# Nanobody substitutions against a Chromobacterium DUF86 domain-containing protein

The largely helical site on this DUF86 domain-containing protein from Chromobacterium mixes hydrophobic side chains with acidic and basic ones. A nanobody must cover the former without stranding the latter away from water. All structures and effects on binding described here were computational predictions, not experimental measurements.

Target sequence: MPTPAERCQHMLDALQSVLQYTQGANLASYLANGMLQDSCCYQFVILGEAAKDLARLAAPQISQYAPGLVQQLSHANKLRCKLVHDYHQLDQRMIWNTIRGDAPALLQDLAQLRPYL

Starting nanobody: QVQLVESGGGLVQVGGSLRLSCVVSGSVRSNYAIGWYRQAPGKRREMVADIEGSGNTFYAGSVKGRFTISRDNAKKTSYLQMNNVKPEDTGVYYCRLFGWEDYWGQGTQVTVSS

This is the structural model for those sequences.
Amino acid sequence: MPTPAERCQHMLDALQSVLQYTQGANLASYLANGMLQDSCCYQFVILGEAAKDLARLAAPQISQYAPGLVQQLSHANKLRCKLVHDYHQLDQRMIWNTIRGDAPALLQDLAQLRPYL
Amino acid sequence: QVQLVESGGGLVQVGGSLRLSCVVSGSVRSNYAIGWYRQAPGKRREMVADIEGSGNTFYAGSVKGRFTISRDNAKKTSYLQMNNVKPEDTGVYYCRLFGWEDYWGQGTQVTVSS
Repeated sequence: MPTPAERCQHMLDALQSVLQYTQGANLASYLANGMLQDSCCYQFVILGEAAKDLARLAAPQISQYAPGLVQQLSHANKLRCKLVHDYHQLDQRMIWNTIRGDAPALLQDLAQLRPYL
Repeated sequence: QVQLVESGGGLVQVGGSLRLSCVVSGSVRSNYAIGWYRQAPGKRREMVADIEGSGNTFYAGSVKGRFTISRDNAKKTSYLQMNNVKPEDTGVYYCRLFGWEDYWGQGTQVTVSS
């Protein structure tokens, strides 16, 4: 069973991957590239699964050291659920904005938490 | 909580100009894109323009060259400059702040008269 620190690392790796995959891209090129979209969506599935477990396993540490993470971990899991169950309803503009806005913010919050896991 | 308030709508003559503003209040953790959308009577809400936190912009083809989106991150405000307006630009204009969190304003009416 992965530890809270290992789940945190799984999240960091997934976030770094989507940021790396989209280097040099813009919204137009992202929307035109189905393989890039699929690769980023796969990483968000990994992220959401790890976020679900981290939220459960590290609730006290999150509450004390990174309380803003509670909402973000919930959003990551909800995105995972949408990707798994309702992929045909998925808005790739929302995914792009999540990569550009939420992913960097979540990296910062996870870095704050990591030392306490 | 996070609120978005649009302003600057009203009546404008064909060929005229109008500037819309969207003020974001409250605390938002992510540096989201701010989008402008519009809804004409009997039609679906459609994207007009986006501006990322970095300043990168995207425009719908129907408004490219006529509308300009901008943002002032210090004032938490986005502007939509509408030039050379056409009757088809009539509708309710909404601002949106979204990624996996999703916030909409209440809208501001723009009416283009001939």

Numbering is sequential along each chain. Residues belong to the nanobody unless marked as the target's.

## Trial 1: F98D

In CDR3, F98 lay against target R93 and M94, its backbone hydrogen-bonded to target N97. F98D scored below the starting design. Aspartate kept the backbone bond but lost the packing, which new hydrogen bonds from D50 and Y103 apparently could not offset.

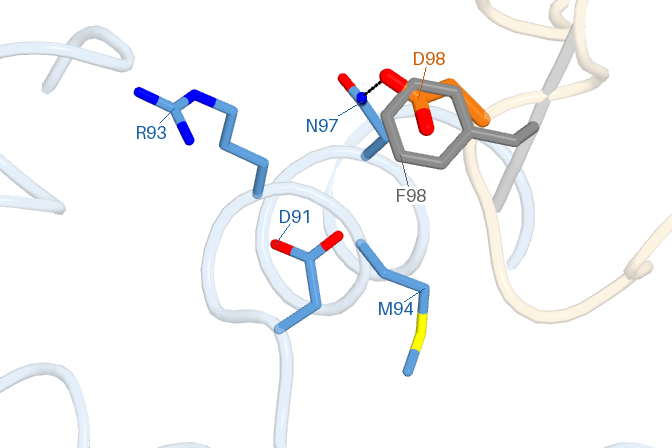
F98D near target R93, M94 and N97, with the old side chain gray, the new one orange and target residues blue. In every panel, a dashed line is a polar contact in that particular model; the description keeps to bonds found in a majority of the models.

## Trial 2: F98D/E101D/D102S

F98D was combined with substitutions at E101, which touched target H75 and sat near the like-charged target D102, and at nanobody D102, which had no stable contact. The variant was predicted to bind better and became the current lead. D98 packed against target M94 and N97 and hydrogen-bonded to the latter, D101 formed a salt bridge with target K82, and W100 reached target L79. Since F98D alone had scored lower, the gain required one or both of its companions, perhaps through reduced repulsion.

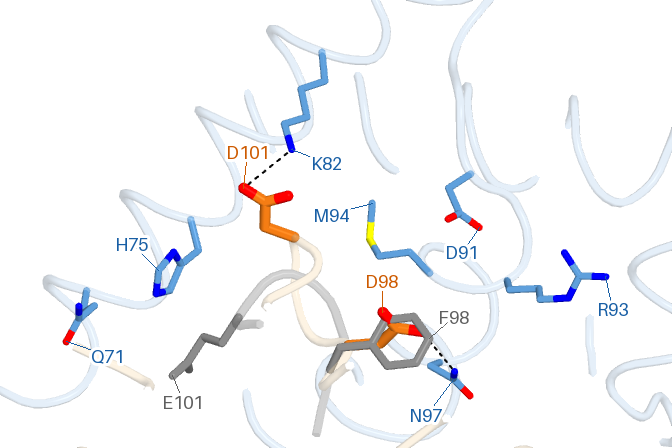
F98D and E101D with target H75, K82, R93, M94 and N97.

## Trial 3: G99R

G99 in CDR3 only grazed target T98 and D102. With G99R, predicted affinity fell. Arginine did form a salt bridge with target D102, but fitting a long side chain here may have cost more than the pairing returned.

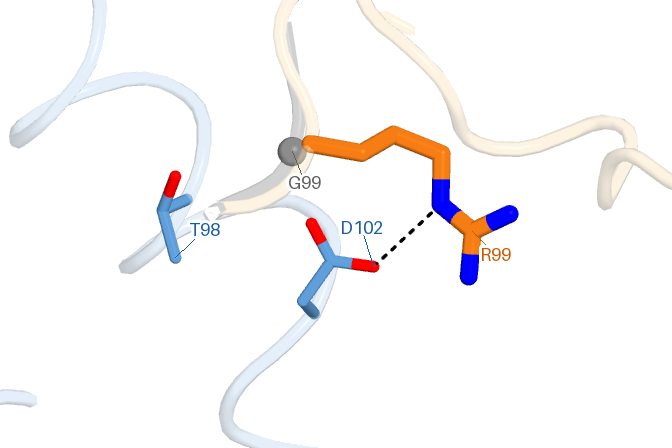
G99R beside target T98 and D102.

## Trial 4: D98T

D98 rested on target M94 and N97, hydrogen-bonding to the latter. D98T scored far below the current lead. Threonine preserved the contacts with target N97 but left target M94, and D101 lost its salt bridge, suggesting that position 98 influenced how the loop was seated.

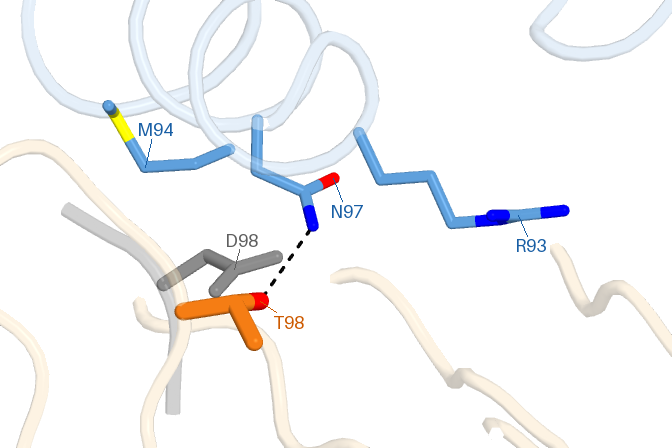
D98T with target R93, M94 and N97.

## Trial 5: R29K/N31K/R96T

R29 and N31 in CDR1 brushed the target, whereas R96 in CDR3 formed a salt bridge with target D91. The triple substitution was predicted to diminish binding sharply. K29 paired with target D102 and K31 met target G101, but the R96 bridge disappeared, and A33 and D98 left target N97. These central losses probably outweighed the CDR1 gains, although no single substitution could be blamed.

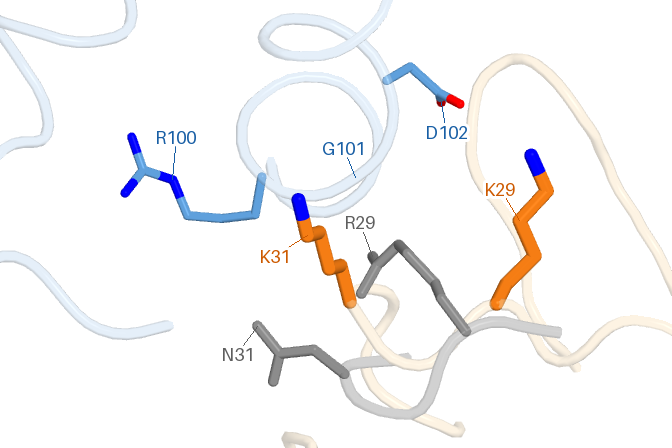
R29K and N31K near target R100, G101 and D102, with the old binder superposed on the new pose.

## Trial 6: G99S

G99S added a hydroxyl-bearing side chain where glycine skimmed target T98 and D102. It was predicted to boost binding and was carried forward. S99 hydrogen-bonded to target D102, and R29 gained a salt bridge with target D109. Serine plausibly satisfied the carboxylate without arginine's bulk.

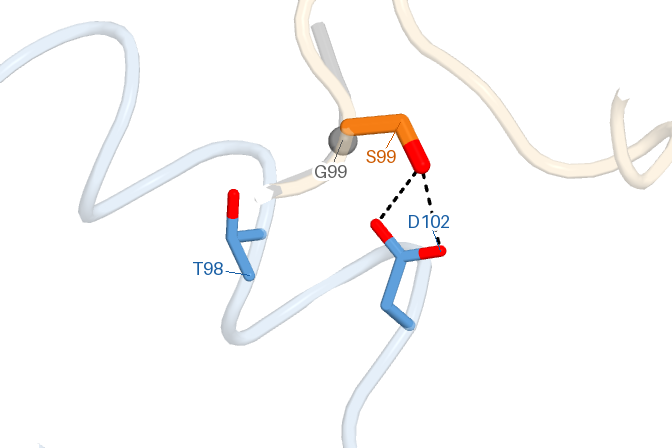
G99S beside target T98 and D102.

## Trial 7: D50G/W100Y/D101E

D50 in CDR2 lightly touched target L27 and N97, and D101 paired with target K82. W100 filled a mostly hydrophobic pocket lined by target F44, L47, H75, A76, L79, T98, D102 and L106. The variant was less likely to bind, by the model. Y100 no longer reached target F44, L47, L79 or L106, E101 lost the salt bridge, and G50 made no lasting contact. A less completely filled pocket was one likely contributor.

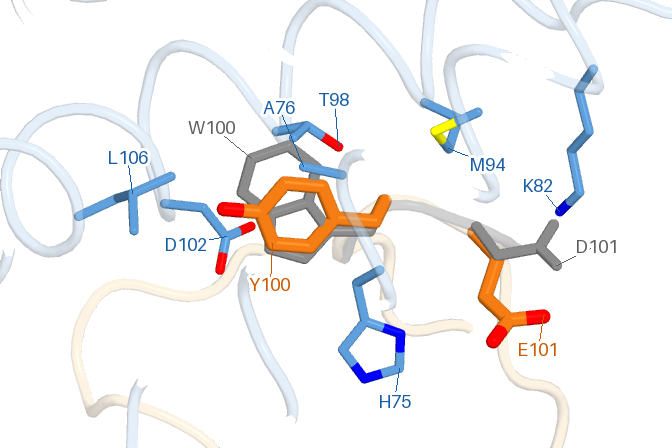
W100Y and D101E with target H75, A76, K82, T98, D102 and L106.

## Trial 8: N31V/S99N/D101G

N31 had marginal contact with target G101, S99 hydrogen-bonded to target D102, and D101 paired with target K82. Predicted affinity fell steeply on replacing them. N99 retained the hydrogen bond, but V31 lost contact, nanobody G101 could not form the bridge, and A33 and framework M47 lost packing. Glycine may have loosened the loop, though its effect was not isolated.

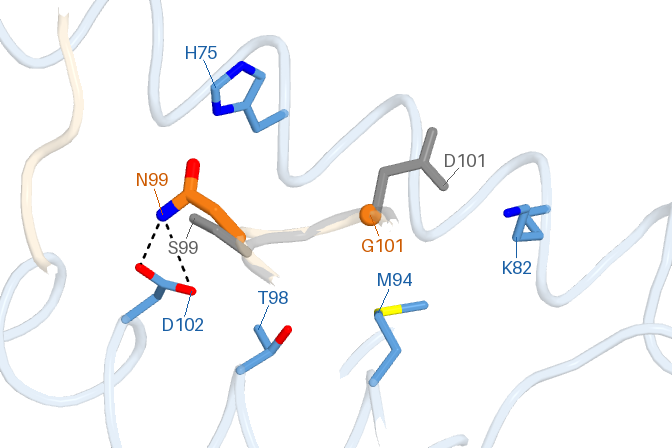
S99N and D101G near target K82, M94, T98 and D102.

## Trial 9: D98S

D98S placed a smaller, neutral residue at the contact with target M94 and N97. It was predicted to bind much worse. Serine kept the packing but lost the hydrogen bond to target N97. Threonine had kept that bond and also scored poorly, so aspartate's charge or shape probably mattered in this loop.

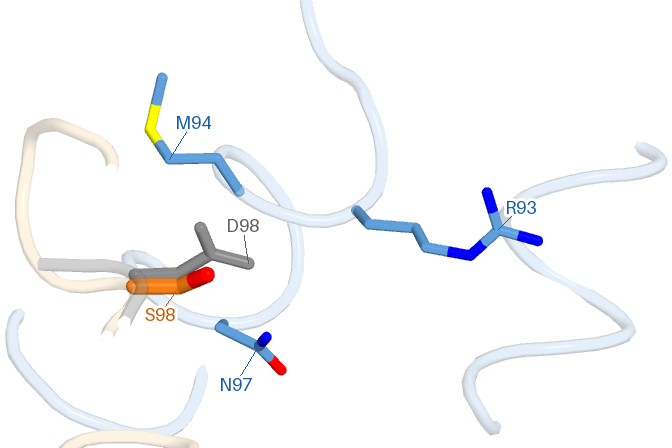
D98S with target R93, M94 and N97.

## Trial 10: R29S

R29 in CDR1 formed a salt bridge with target D109. R29S left predicted affinity essentially unchanged and was not retained. Serine merely brushed target G101 and D102, implying that the lost bridge had contributed little.

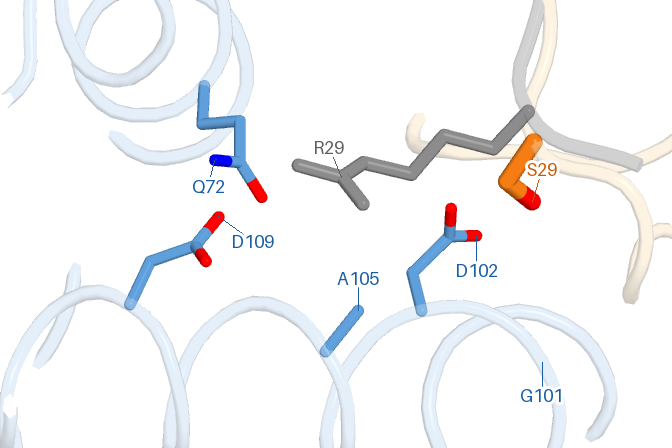
R29S near target G101, D102 and D109.

## Trial 11: F58L/S99W/D101E

F58 in CDR2 leaned on target L27, while S99 and D101 engaged target D102 and K82, respectively. The combination scored well below the current lead. L58 and W99 kept their partners, but E101 lost the salt bridge, and W100 shifted its backbone hydrogen bond from target T98 to target D102. Bulk at position 99 may have displaced the loop, although the other substitutions could also have contributed.

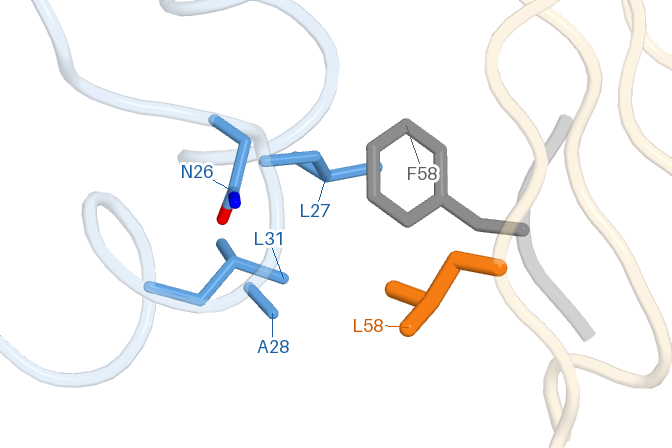
F58L beside target L27 and A28.

## Trial 12: D50S/W100K/D101Y

These substitutions replaced the lightly engaged D50, the pocket-filling W100 and the D101 that paired with target K82. By the model, the variant was far less likely to bind. It could not be placed reliably on the target, so no contacts were assigned. Burying a charged lysine among hydrophobic residues would be costly and was a plausible cause.

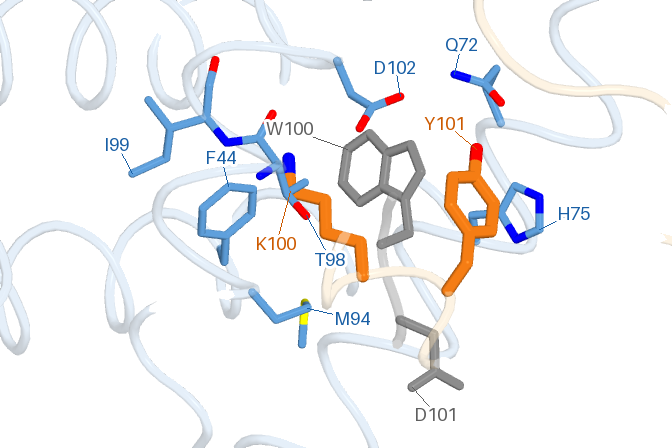
W100K and D101Y, superposed on the earlier design's pose, near target F44, H75, M94, T98 and D102.

## Trial 13: D50N

D50 made only glancing contact with target L27 and N97. With D50N, predicted affinity rose, and the variant became the current lead. N50 packed against target L27 and hydrogen-bonded to target N97, while R29 lost its salt bridge. A neutral amide was probably easier to bury beside leucine than a carboxylate, and can donate as well as accept hydrogen bonds.

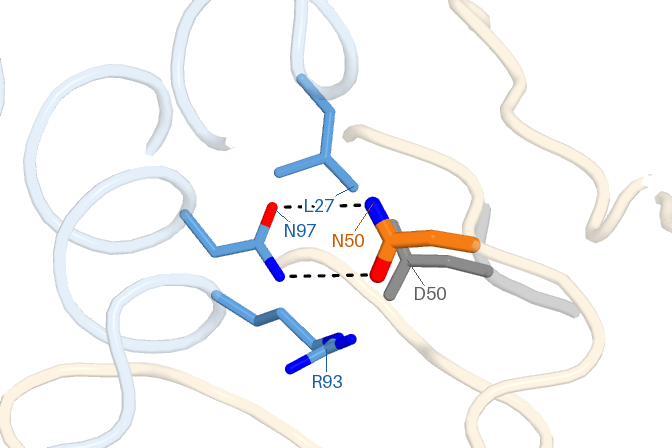
D50N with target L27, R93 and N97.

## Trial 14: S30Y/S99N/W100R

S30 in CDR1 grazed target G101, S99 hydrogen-bonded to target D102, and W100 occupied the pocket. Replacing all three was predicted to diminish binding greatly. No dependable binding arrangement emerged. As with lysine, a charge at position 100 was the leading suspect, but it was not tested alone.

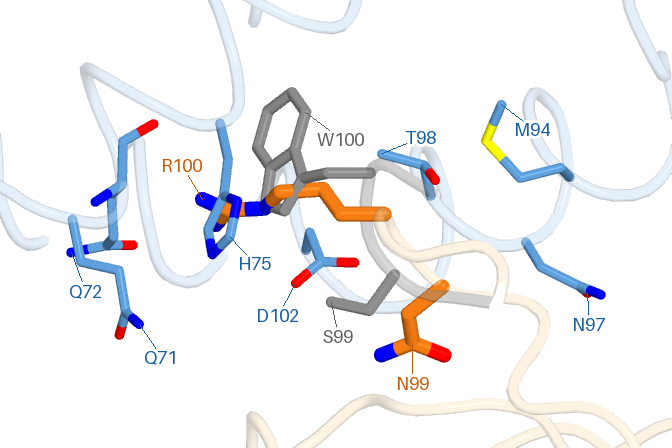
W100R and S99N, superposed on the earlier design's pose, near target H75, N97, T98 and D102.

## Trial 15: D101F

D101F exchanged the salt-bridge partner of target K82 for an aromatic residue. It scored about level with the current lead, which was kept. F101 lay against target H75 and K78, so packing apparently compensated for the ion pair. Loss of that bridge alone was therefore unlikely to explain the earlier declines.

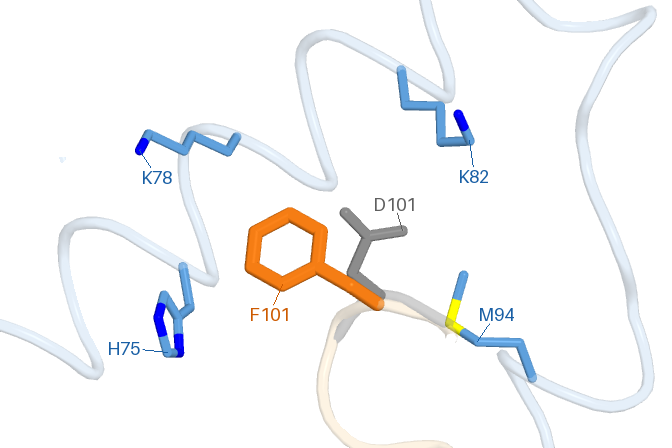
D101F with target H75, K78 and K82.

## Trial 16: F58N

F58 covered target L27 and A28. F58N was predicted to bind far worse. Asparagine still touched target L27 but left target A28, and both M47 and N50 lost their packing on target L27. The aromatic ring probably held this small hydrophobic cluster together.

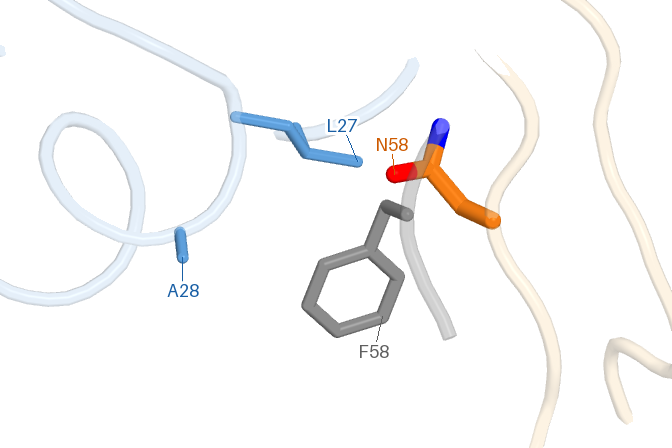
F58N beside target L27 and A28.

## Final design and target preferences

The best design, from trial 13, carried D50N/F98D/G99S/E101D/D102S. It scored far above the starting nanobody, with a confidently predicted interface.

Final nanobody: QVQLVESGGGLVQVGGSLRLSCVVSGSVRSNYAIGWYRQAPGKRREMVANIEGSGNTFYAGSVKGRFTISRDNAKKTSYLQMNNVKPEDTGVYYCRLDSWDSYWGQGTQVTVSS

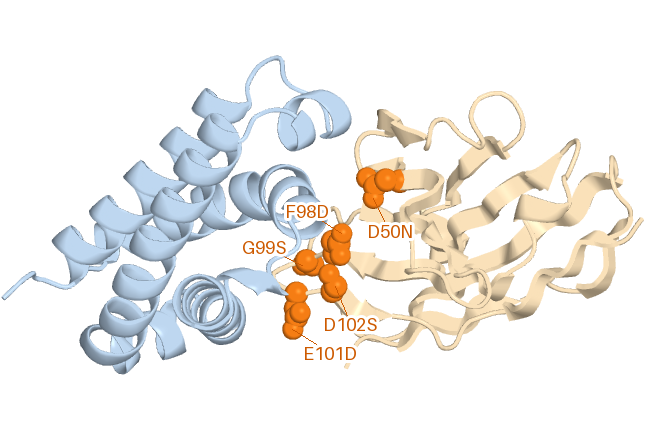
The final complex, with the target pale blue, the binder pale orange and side chains that differ from the start as orange spheres.

The predictions favored two hydrophobic anchors: W100 in the pocket containing target F44, L47, L79 and L106, and F58 over target L27 and A28, supported by M47. Compact polar residues suited the surface between them, with N50 and D98 hydrogen-bonding to target N97 and S99 to target D102. The preference for D98 emerged only after E101D/D102S. R96 paired with target D91 and E52 bonded to target W96, though neither was tested alone. Position 101 accepted aspartate or phenylalanine, and R29 appeared dispensable.

The predictions argued against arginine at 99, serine or threonine at 98, asparagine at 58 and, from combined substitutions only, a smaller or charged residue at 100. An added salt bridge did not by itself ensure better predicted binding.